# Design review: an antibody Fv against pyocin activator protein PrtN

The starting Fv sat with its heavy-chain loops against hydrophobic helices of PrtN, the pyocin activator protein of Gammaproteobacteria, and its light chain beside the C-terminal tail. All structures and binding outcomes here were computed, not measured.

Target: MLARDLLYRYGPLLGQDELWRALGYMSLDGLRQAQARGTVPVHVFSLEKRRGKFALSRDVAHWLASQFLAPDQAVPT

Starting design: VH: QVQLQQSGAELARPGASVKLSCKASGYSILNAVIQWLKQRPGQGLEWIGAILPVFGITKFTQKFKDKATLTADKSSTTAYMQLSSLASEDSAVYYCARLLLLAQTLLYWGQGTTLTVSS VL: QAVVTQESALTTSPGETVTLTCRSSTGAITTSHYVNWVQEKPDHLFTGLIGGTLDRLPGVPARFSGSLIGDKAALIITGAQTEDEAIYFCALTSGGYSVFGGGTKLTVL

This is the structural model for those sequences.
């Protein structure tokens, strides 16, 4: 269900400008630095004859929902 | 720079409802979390709830579960909080804040909306 | 539920370094936690300073930094200025939920 909402708005793939915004980086450079460090929370890949980096909209949707719906709080209870 | 613009001051009677708005300037809020907070005079910040607008999913503290309703206009950049069954303890300044789920960052804050509930 | 505790008030002078702290009642604040520092100036003006415990937000002056000191999170103002007189809140944040401390009133004389 969550992936369907992103597919409706962005299609099956999120590229550069949509990707860093959807993941919550502050800039494209922020995403690039995280990719170099291996800390991007979803699989990021290249496509033949297309400039830039991509992720599956479903993977981003799953990640967003997992972060928001997580029952564990950062603050110990 | 992106800013959050909140609606103007509200004056309401006990038992009424009010709908407060929070509009992002220059950004869509679809993929952001919008948190809502309450500050009564001389008190700190009290967390009310949050919405992830792209999916319309919400969280609340138990205290506000039956008091507040959070929505967003998916065709624009505006989030809303409706407060129902207003009472004097609902008089406060209400803030929205944009949270980035990456590193749980509270990036932008609205200027606050003052609600006065008087008989 | 966790209680987040901050100094109620601190006084400093222009040019001095001041450290504000943030403690959780439920245990040590570690690298697995996310702390935000937010400044409130007169007329309810809130500005984010630090996110993710350590990361200065865009446009925030370099004199503000986030740190972990022992079992607490800290906001360090290196070379305080008179305009830094404000109330500073820390918040422990997870999954779109935040627990705020009571705020520290910083006076810069």
């Amino acid at each position: 269900m969550l992936a369907r909402d992103l597919l409706y708005r962005y299609g099956p793939l999120l590229g550069q400008d949509e990707l860093w915004r959807a993941l919550g980086y502050m800039s494209l450079d922020g995403l690039r630095q995280a990719q170099a460090r291996g800390t991007v929370p979803v699989h990021v890949f290249s496509l033949e004859k297309r400039r830039g980096k991509f992720a599956l909209s479903r993977d981003v949707a799953h990640w967003l929902a997992s972060q928001f719906l997580a029952p564990d709080q950062a603050v110990p209870t | 720079q992106v800013q959050l613009q909140q609606s103007g001051a509200e004056l309401a009677r006990p038992g009424a409802s009010v709908k407060l708005s929070c509009k992002a300037s220059g950004y869509s809020i679809l993929n952001a979390v919008i948190q809502w907070l309450k500050q009564r005079p001389g008190q700190g910040l009290e967390w009310i709830g949050a919405i992830l607008p792209v999916f319309g999913i919400t969280k609340f503290t138990q205290k506000f579960k039956d008091k507040a309703t959070l929505t967003a206009d998916k065709s624009s950049t505006t989030a809303y909080m409706q407060l129902s069954s207003l009472a004097s303890e609902d008089s406060a300044v209400y803030y929205c804040a944009r949270l980035l789920l990456l590193a749980q960052t509270l990036l932008y804050w609205g200027q606050g909306t003052t609600l006065t509930v008087s008989s | 539920q966790a209680v987040v505790t901050q100094e109620s008030a601190l006084t400093t002078s222009p040019g001095e370094t001041v450290t504000l702290t943030c403690r959780s009642s439920t245990g040590a604040i570690t690298t697995s936690h996310y702390v935000n520092w937010v400044q409130e100036k007169p007329d309810h003006l809130f500005t984010g300073l630090i996110g993710g415990t350590l990361d200065r937000l865009p446009g925030v002056p370099a004199r503000f930094s986030g740190s972990l000191i022992g079992d607490k999170a800290a906001l360090i103002i290196t070379g305080a200025q008179t305009e830094d007189e404000a109330i500073y809140f820390c918040a422990l944040t997870s999954g779109g939920y935040s627990v705020f401390g009571g705020g520290t009133k910083l006076t810069v004389l």

Numbering runs sequentially along each chain; binder residues are marked heavy or light, and unmarked residues are the target's. Heavy Val33, Ala50, Leu52, Ile57, Lys59 and Leu101 surrounded target Phe68. Each round was compared with the incumbent, the best design so far.

## Round 1: heavy L52F+I57L+K59P

Predicted affinity for heavy L52F+I57L+K59P was severely compromised. All three original residues had touched Phe68, the lysine also hydrogen-bonding to its backbone. Proline cannot donate that bond, but without a reliable pose the cause stayed uncertain.

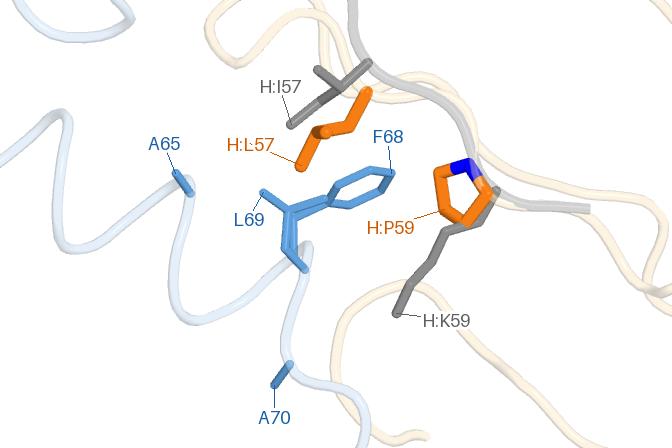
Heavy I57L+K59P laid onto the earlier pose near Phe68 and Leu69, with old side chains gray, new ones orange and target residues blue. Here and below, any dashes link polar atoms that lie close in one sampled model; the text goes by what most predictions agree on, which may be fewer bonds.

## Round 2: heavy L52V+Q104K

When introduced, heavy L52V+Q104K greatly impaired predicted binding. Heavy Leu52 had met Leu64 and Phe68, while heavy Gln104 had no steady partner. Valine may have been too short, though the complex could not be placed confidently.

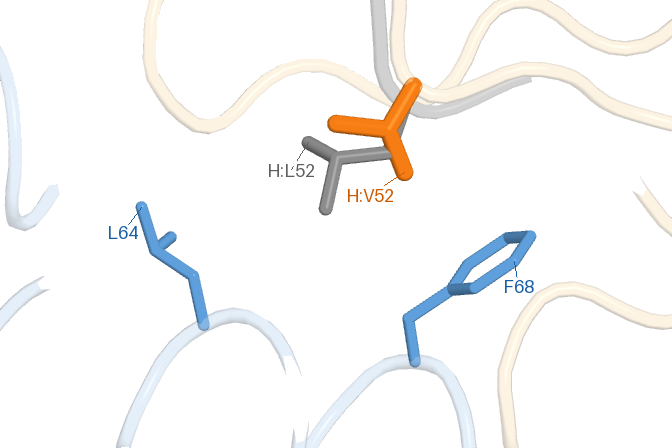
Heavy L52V beside Leu64 and Phe68.

## Round 3: heavy F55Y+L102F, light T93I+S94L

Against the incumbent, heavy F55Y+L102F with light T93I+S94L lost heavily on predicted binding. Heavy Phe55 had touched Leu2 and Ala61, and heavy Leu102 had nestled among Gly24, Tyr25, Pro41 and Trp63; the light positions had little contact. Crowding was plausible, but no dependable pose emerged.

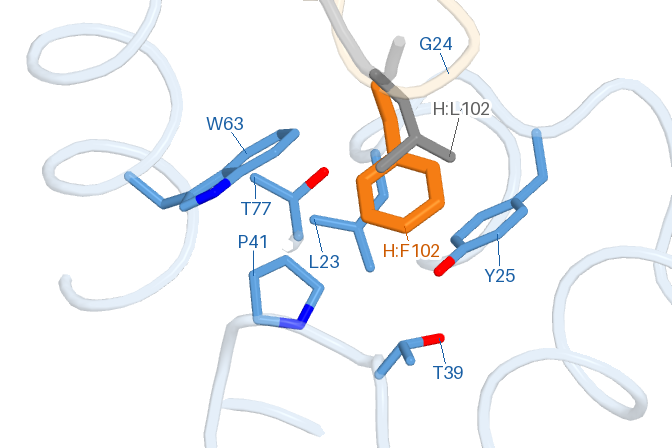
Heavy L102F beside Tyr25, Pro41 and Trp63.

## Round 4: heavy N31G+P53I+G56D

Judged against the incumbent, heavy N31G+P53I+G56D improved predicted binding and was carried forward. Heavy Asn31 had rested on Ala22; glycine only grazed it, and heavy Leu30 moved from Arg9 to Ala22. Removing the side chain perhaps let the leucine reach more hydrophobic surface. The other replacements made no steady contact, though indirect contributions remained possible.

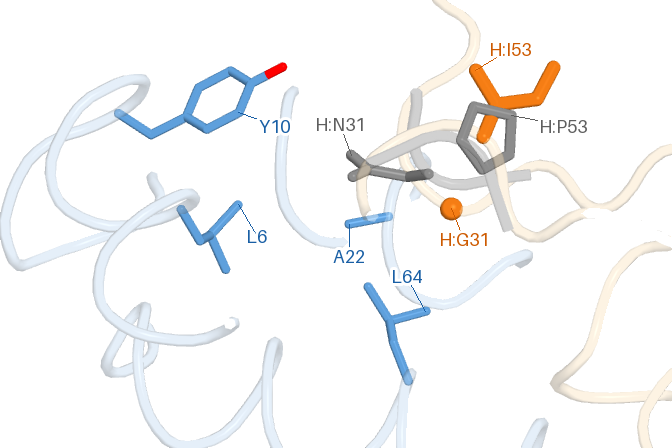
Heavy N31G+P53I near Tyr10, Ala22 and Leu64.

## Round 5: heavy F55L, light G95A

With heavy F55L and light G95A, the Fv was expected to bind much as before. The leucine kept Ala61 but exchanged Leu2, Leu6 and Leu64 for Ala65, while the alanine reached Ala70. Losses and gains may have cancelled.

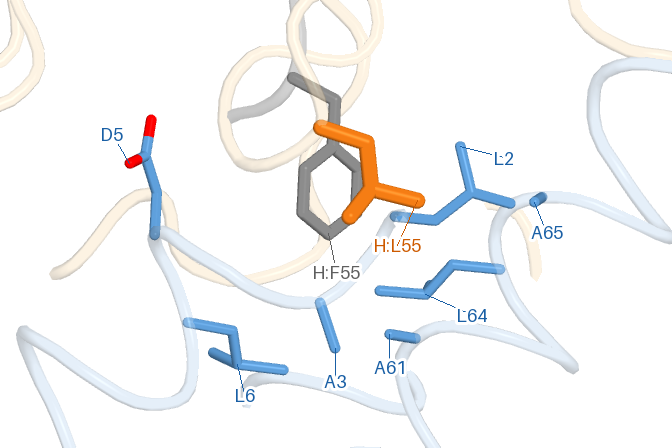
Heavy F55L near Leu2, Ala61 and Ala65.

## Round 6: heavy L107W, light P58M

Relative to the incumbent, heavy L107W with light P58M was predicted to bind worse. Both positions still touched Met26, now joined by light Leu57, while light Ser94 lost Asp72. Extra bulk around this loop methionine apparently did not help.

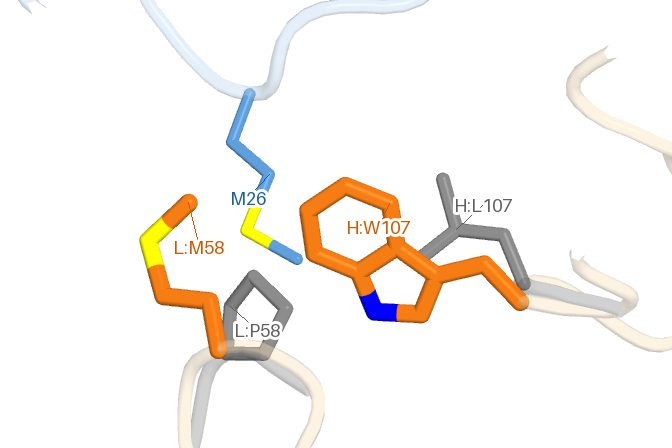
Heavy L107W and light P58M around Met26.

## Round 7: heavy L106I, light H33D+G95N

Predicted affinity for heavy L106I with light H33D+G95N was essentially unaltered. Light Asn95 hydrogen-bonded to the Gln67 backbone and touched Ala70, but light Asp33 lost the histidine's contact with Pro76, possibly offsetting that gain. Heavy position 106 remained unengaged.

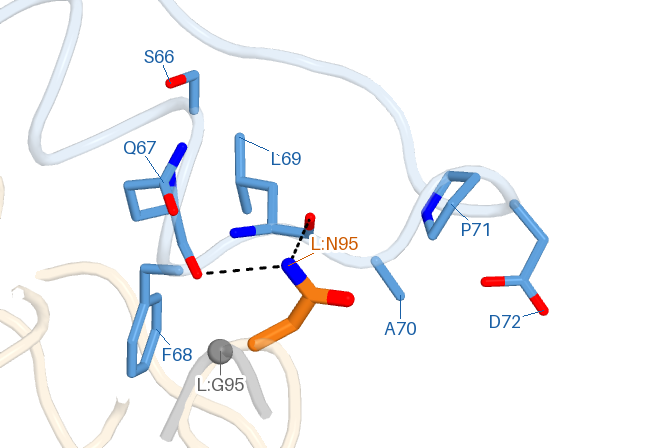
Light G95N beside Gln67 and Ala70.

## Round 8: heavy Y27L, light S94K

Introducing heavy Y27L and light S94K had little effect on predicted binding. Heavy position 27 had no steady partner either way. Light Lys94 lay against Asp72 as serine had, with no salt bridge evident despite the opposite charges.

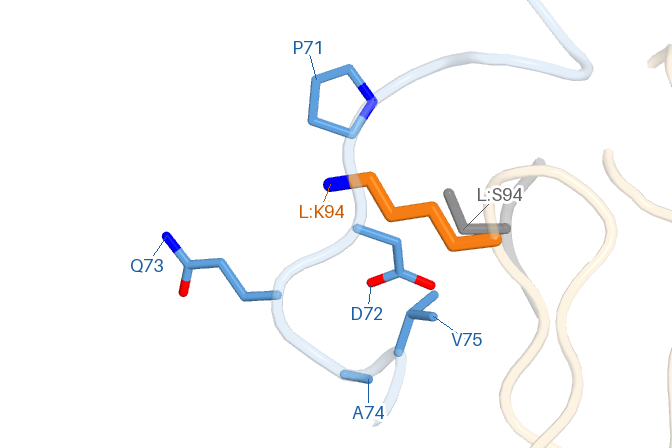
Light S94K beside Asp72.

## Round 9: heavy Y27E+A50I, light H33W+S94W

Against the incumbent, heavy Y27E+A50I with light H33W+S94W lost badly on modelled binding. The tryptophans changed partners along the tail: light position 33 went from Pro76 to Val75, and light position 94 from Asp72 to Gln73, Ala74 and Pro76. Heavy Ile50 retained Phe68 and heavy Glu27 stayed unengaged, but heavy Leu101 lost Leu64 and heavy Leu107 lost Met26. The combined bulk may have disturbed the fit.

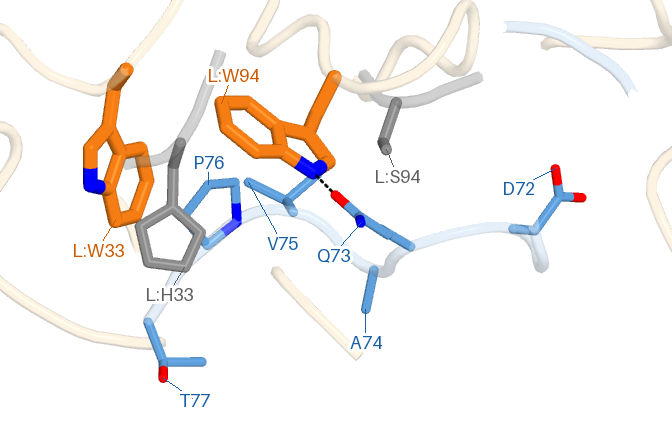
Light H33W+S94W along Asp72 to Thr77.

## Round 10: heavy T58S, light S94L

Judged against the incumbent, heavy T58S with light S94L conferred no appreciable change in predicted binding. Heavy position 58 still skimmed Phe68, and light Leu94 met Asp72 as serine and lysine had, suggesting a tolerant contact.

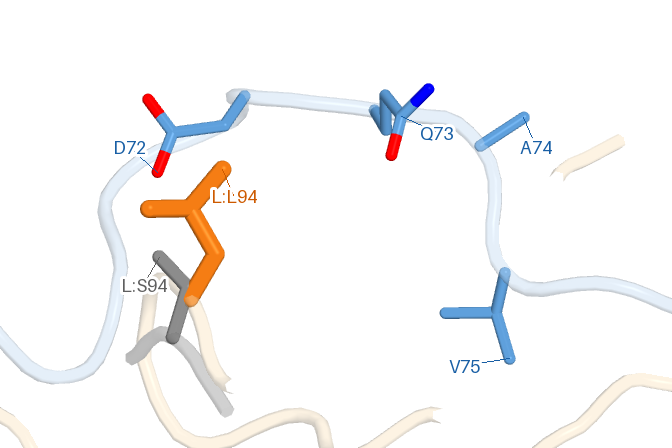
Light S94L beside Asp72.

## Round 11: heavy I57L+L102V

With heavy I57L+L102V, the Fv was predicted to bind more avidly, and became the incumbent. Heavy Leu57 added Ala65 to its contacts with Phe68 and Leu69. Heavy Val102 kept the leucine's partners and gained a backbone-to-backbone hydrogen bond with Leu23, perhaps because the loop settled closer. Heavy Leu101 meanwhile left Gln67 and Phe68 for Trp63. Neither replacement was tested alone.

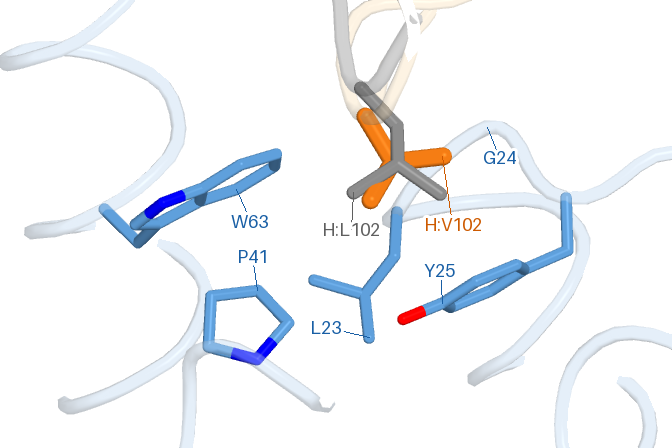
Heavy L102V beside Leu23, Tyr25 and Trp63.

## Round 12: heavy I29L+L101M, light G95N+G96A

Relative to the incumbent, heavy I29L+L101M with light G95N+G96A was computed to bind better, and all four were kept. Where leucine had touched only Trp63, flexible heavy Met101 also reached Leu64, Gln67 and Phe68. Heavy Leu29 gained Arg9, light Ala96 gained Phe68, and light Asn95 again bonded to the Gln67 backbone. Fuller coverage of this helix plausibly helped, though the credit belonged to the group.

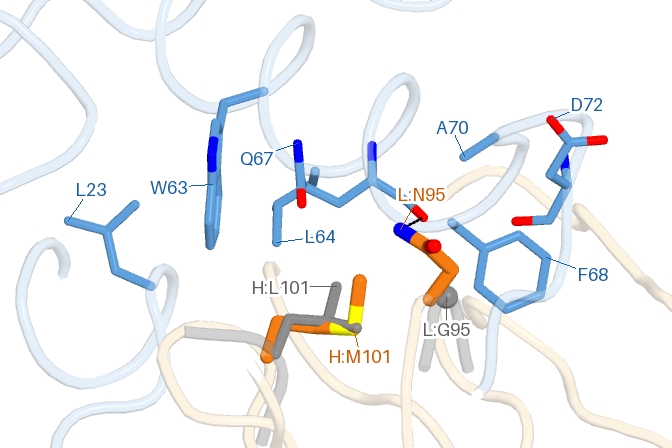
Heavy L101M and light G95N near Trp63, Gln67 and Phe68.

## Round 13: heavy G26R+G31R+T105V, light A96L

Predicted affinity for heavy G26R+G31R+T105V with light A96L was compromised. Heavy Arg31 pressed against Tyr10 and Ala22, while heavy Leu30 lost Leu6, Leu14 and its hydrogen bond to Tyr10, suggesting that arginine displaced its neighbor. Heavy Val105 gained Met26, light Leu96 kept Phe68, and heavy Arg26 found no steady partner.

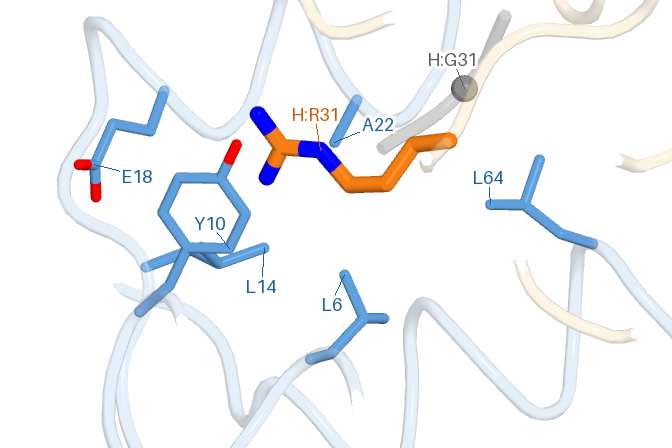
Heavy G31R beside Tyr10 and Ala22.

## Round 14: heavy L30F+I53L+M101F

Once introduced, heavy L30F+I53L+M101F impaired predicted binding. Heavy Phe30 added Val60 and Ala61, heavy Phe101 kept the methionine's partners, and heavy position 53 stayed unengaged. However, heavy Val33 lost Phe68, heavy Val102 lost Gly24, and light Asn95 lost its hydrogen bond. The rigid rings may have unseated nearby residues.

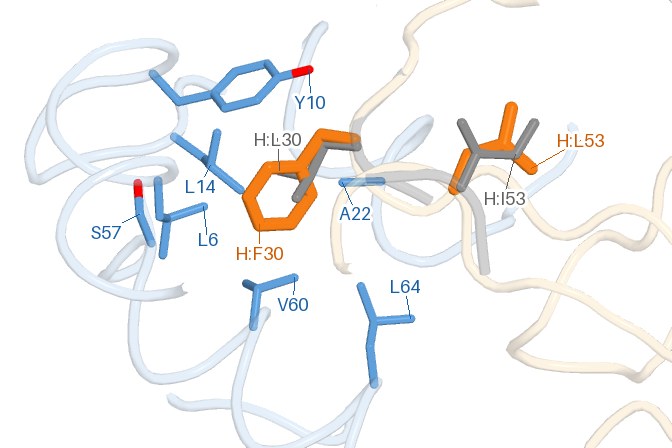
Heavy L30F+I53L near Tyr10, Leu14 and Val60.

## Round 15: heavy L30F+F55V, light L92Y

Against the incumbent, heavy L30F+F55V with light L92Y likely tied on predicted binding. Heavy Phe30 added Ser57, Val60 and Ala61 but lost the bond to Tyr10. Heavy Val55 retained only Leu2, and light Tyr92 let go of Val75 and Pro76. Fuller packing in one place perhaps balanced thinner packing elsewhere.

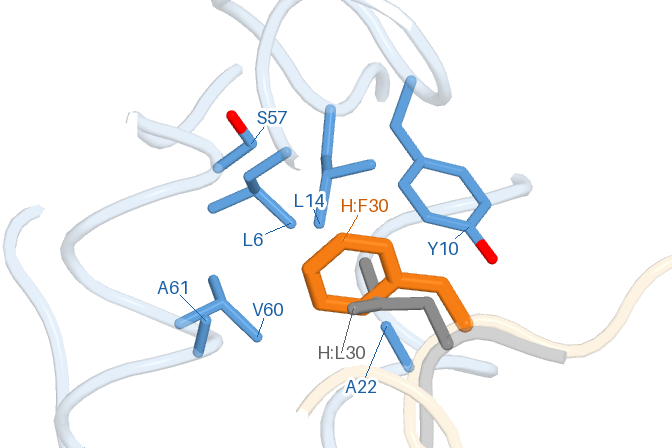
Heavy L30F near Ser57, Val60 and Ala61.

## Round 16: heavy S28K+V33T

Judged against the incumbent, heavy S28K+V33T left predicted binding about the same. Heavy Lys28 left Arg21 to brush Arg9 and Tyr10, while heavy Thr33, shaped like valine, kept Phe68. Heavy Leu30 lost Leu6, Leu64 and its hydrogen bond, so the contacts did not readily explain the tie.

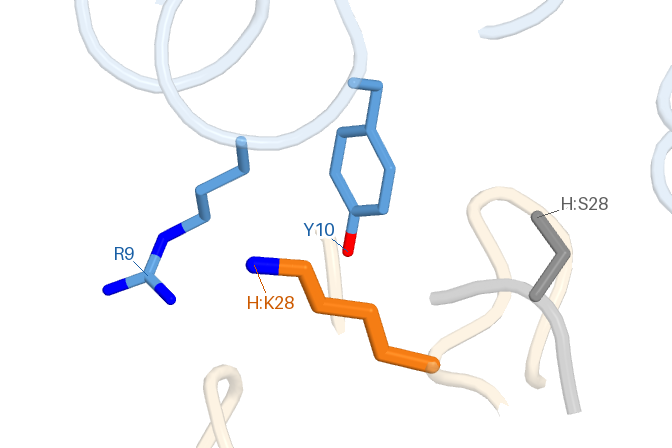
Heavy S28K near Arg9 and Tyr10, with the old binder laid onto the new pose.

## The resulting design

The best design came from round 12, with a confidently modelled interface and far better predicted binding than the start. It carried heavy I29L+N31G+P53I+G56D+I57L+L101M+L102V and light G95N+G96A.

Final design: VH: QVQLQQSGAELARPGASVKLSCKASGYSLLGAVIQWLKQRPGQGLEWIGAILIVFDLTKFTQKFKDKATLTADKSSTTAYMQLSSLASEDSAVYYCARLLMVAQTLLYWGQGTTLTVSS VL: QAVVTQESALTTSPGETVTLTCRSSTGAITTSHYVNWVQEKPDHLFTGLIGGTLDRLPGVPARFSGSLIGDKAALIITGAQTEDEAIYFCALTSNAYSVFGGGTKLTVL

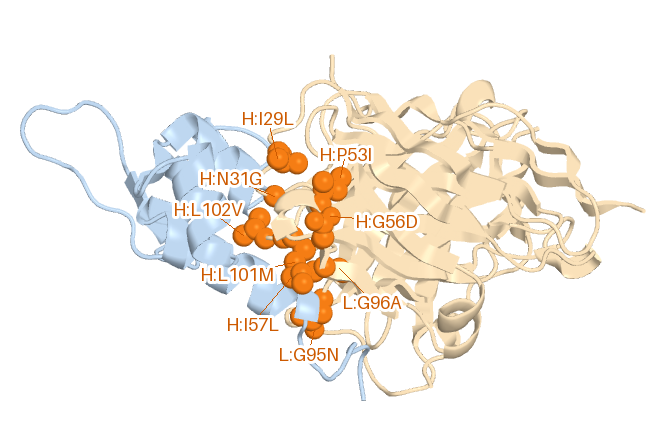
The final complex, target pale blue and binder pale orange, with side chains that differ from the start as orange spheres.

## What PrtN wants from a binder

The predictions favored a largely aliphatic collar around Phe68: heavy Val33, Ala50, Leu52, Leu57 and Met101, plus light Ala96. Heavy Leu30, with glycine next door, filled the hydrophobic patch of Leu6, Tyr10, Leu14, Ala22 and Leu64, while compact heavy Val102 lay against Tyr25 and Trp63. Polar anchors mostly addressed the target's backbone: heavy Lys59 to Phe68, light Asn95 to Gln67, and the heavy Val102 main chain to Leu23.

The predictions disfavored combinations that added bulk at heavy positions 31, 50, 101 or 102, around Met26, or as tryptophans along the tail, and those that replaced heavy Leu52 or Lys59. Every replacement was tested alongside others, so these preferences remained inferences, but a close fit appeared to matter more than a large side chain.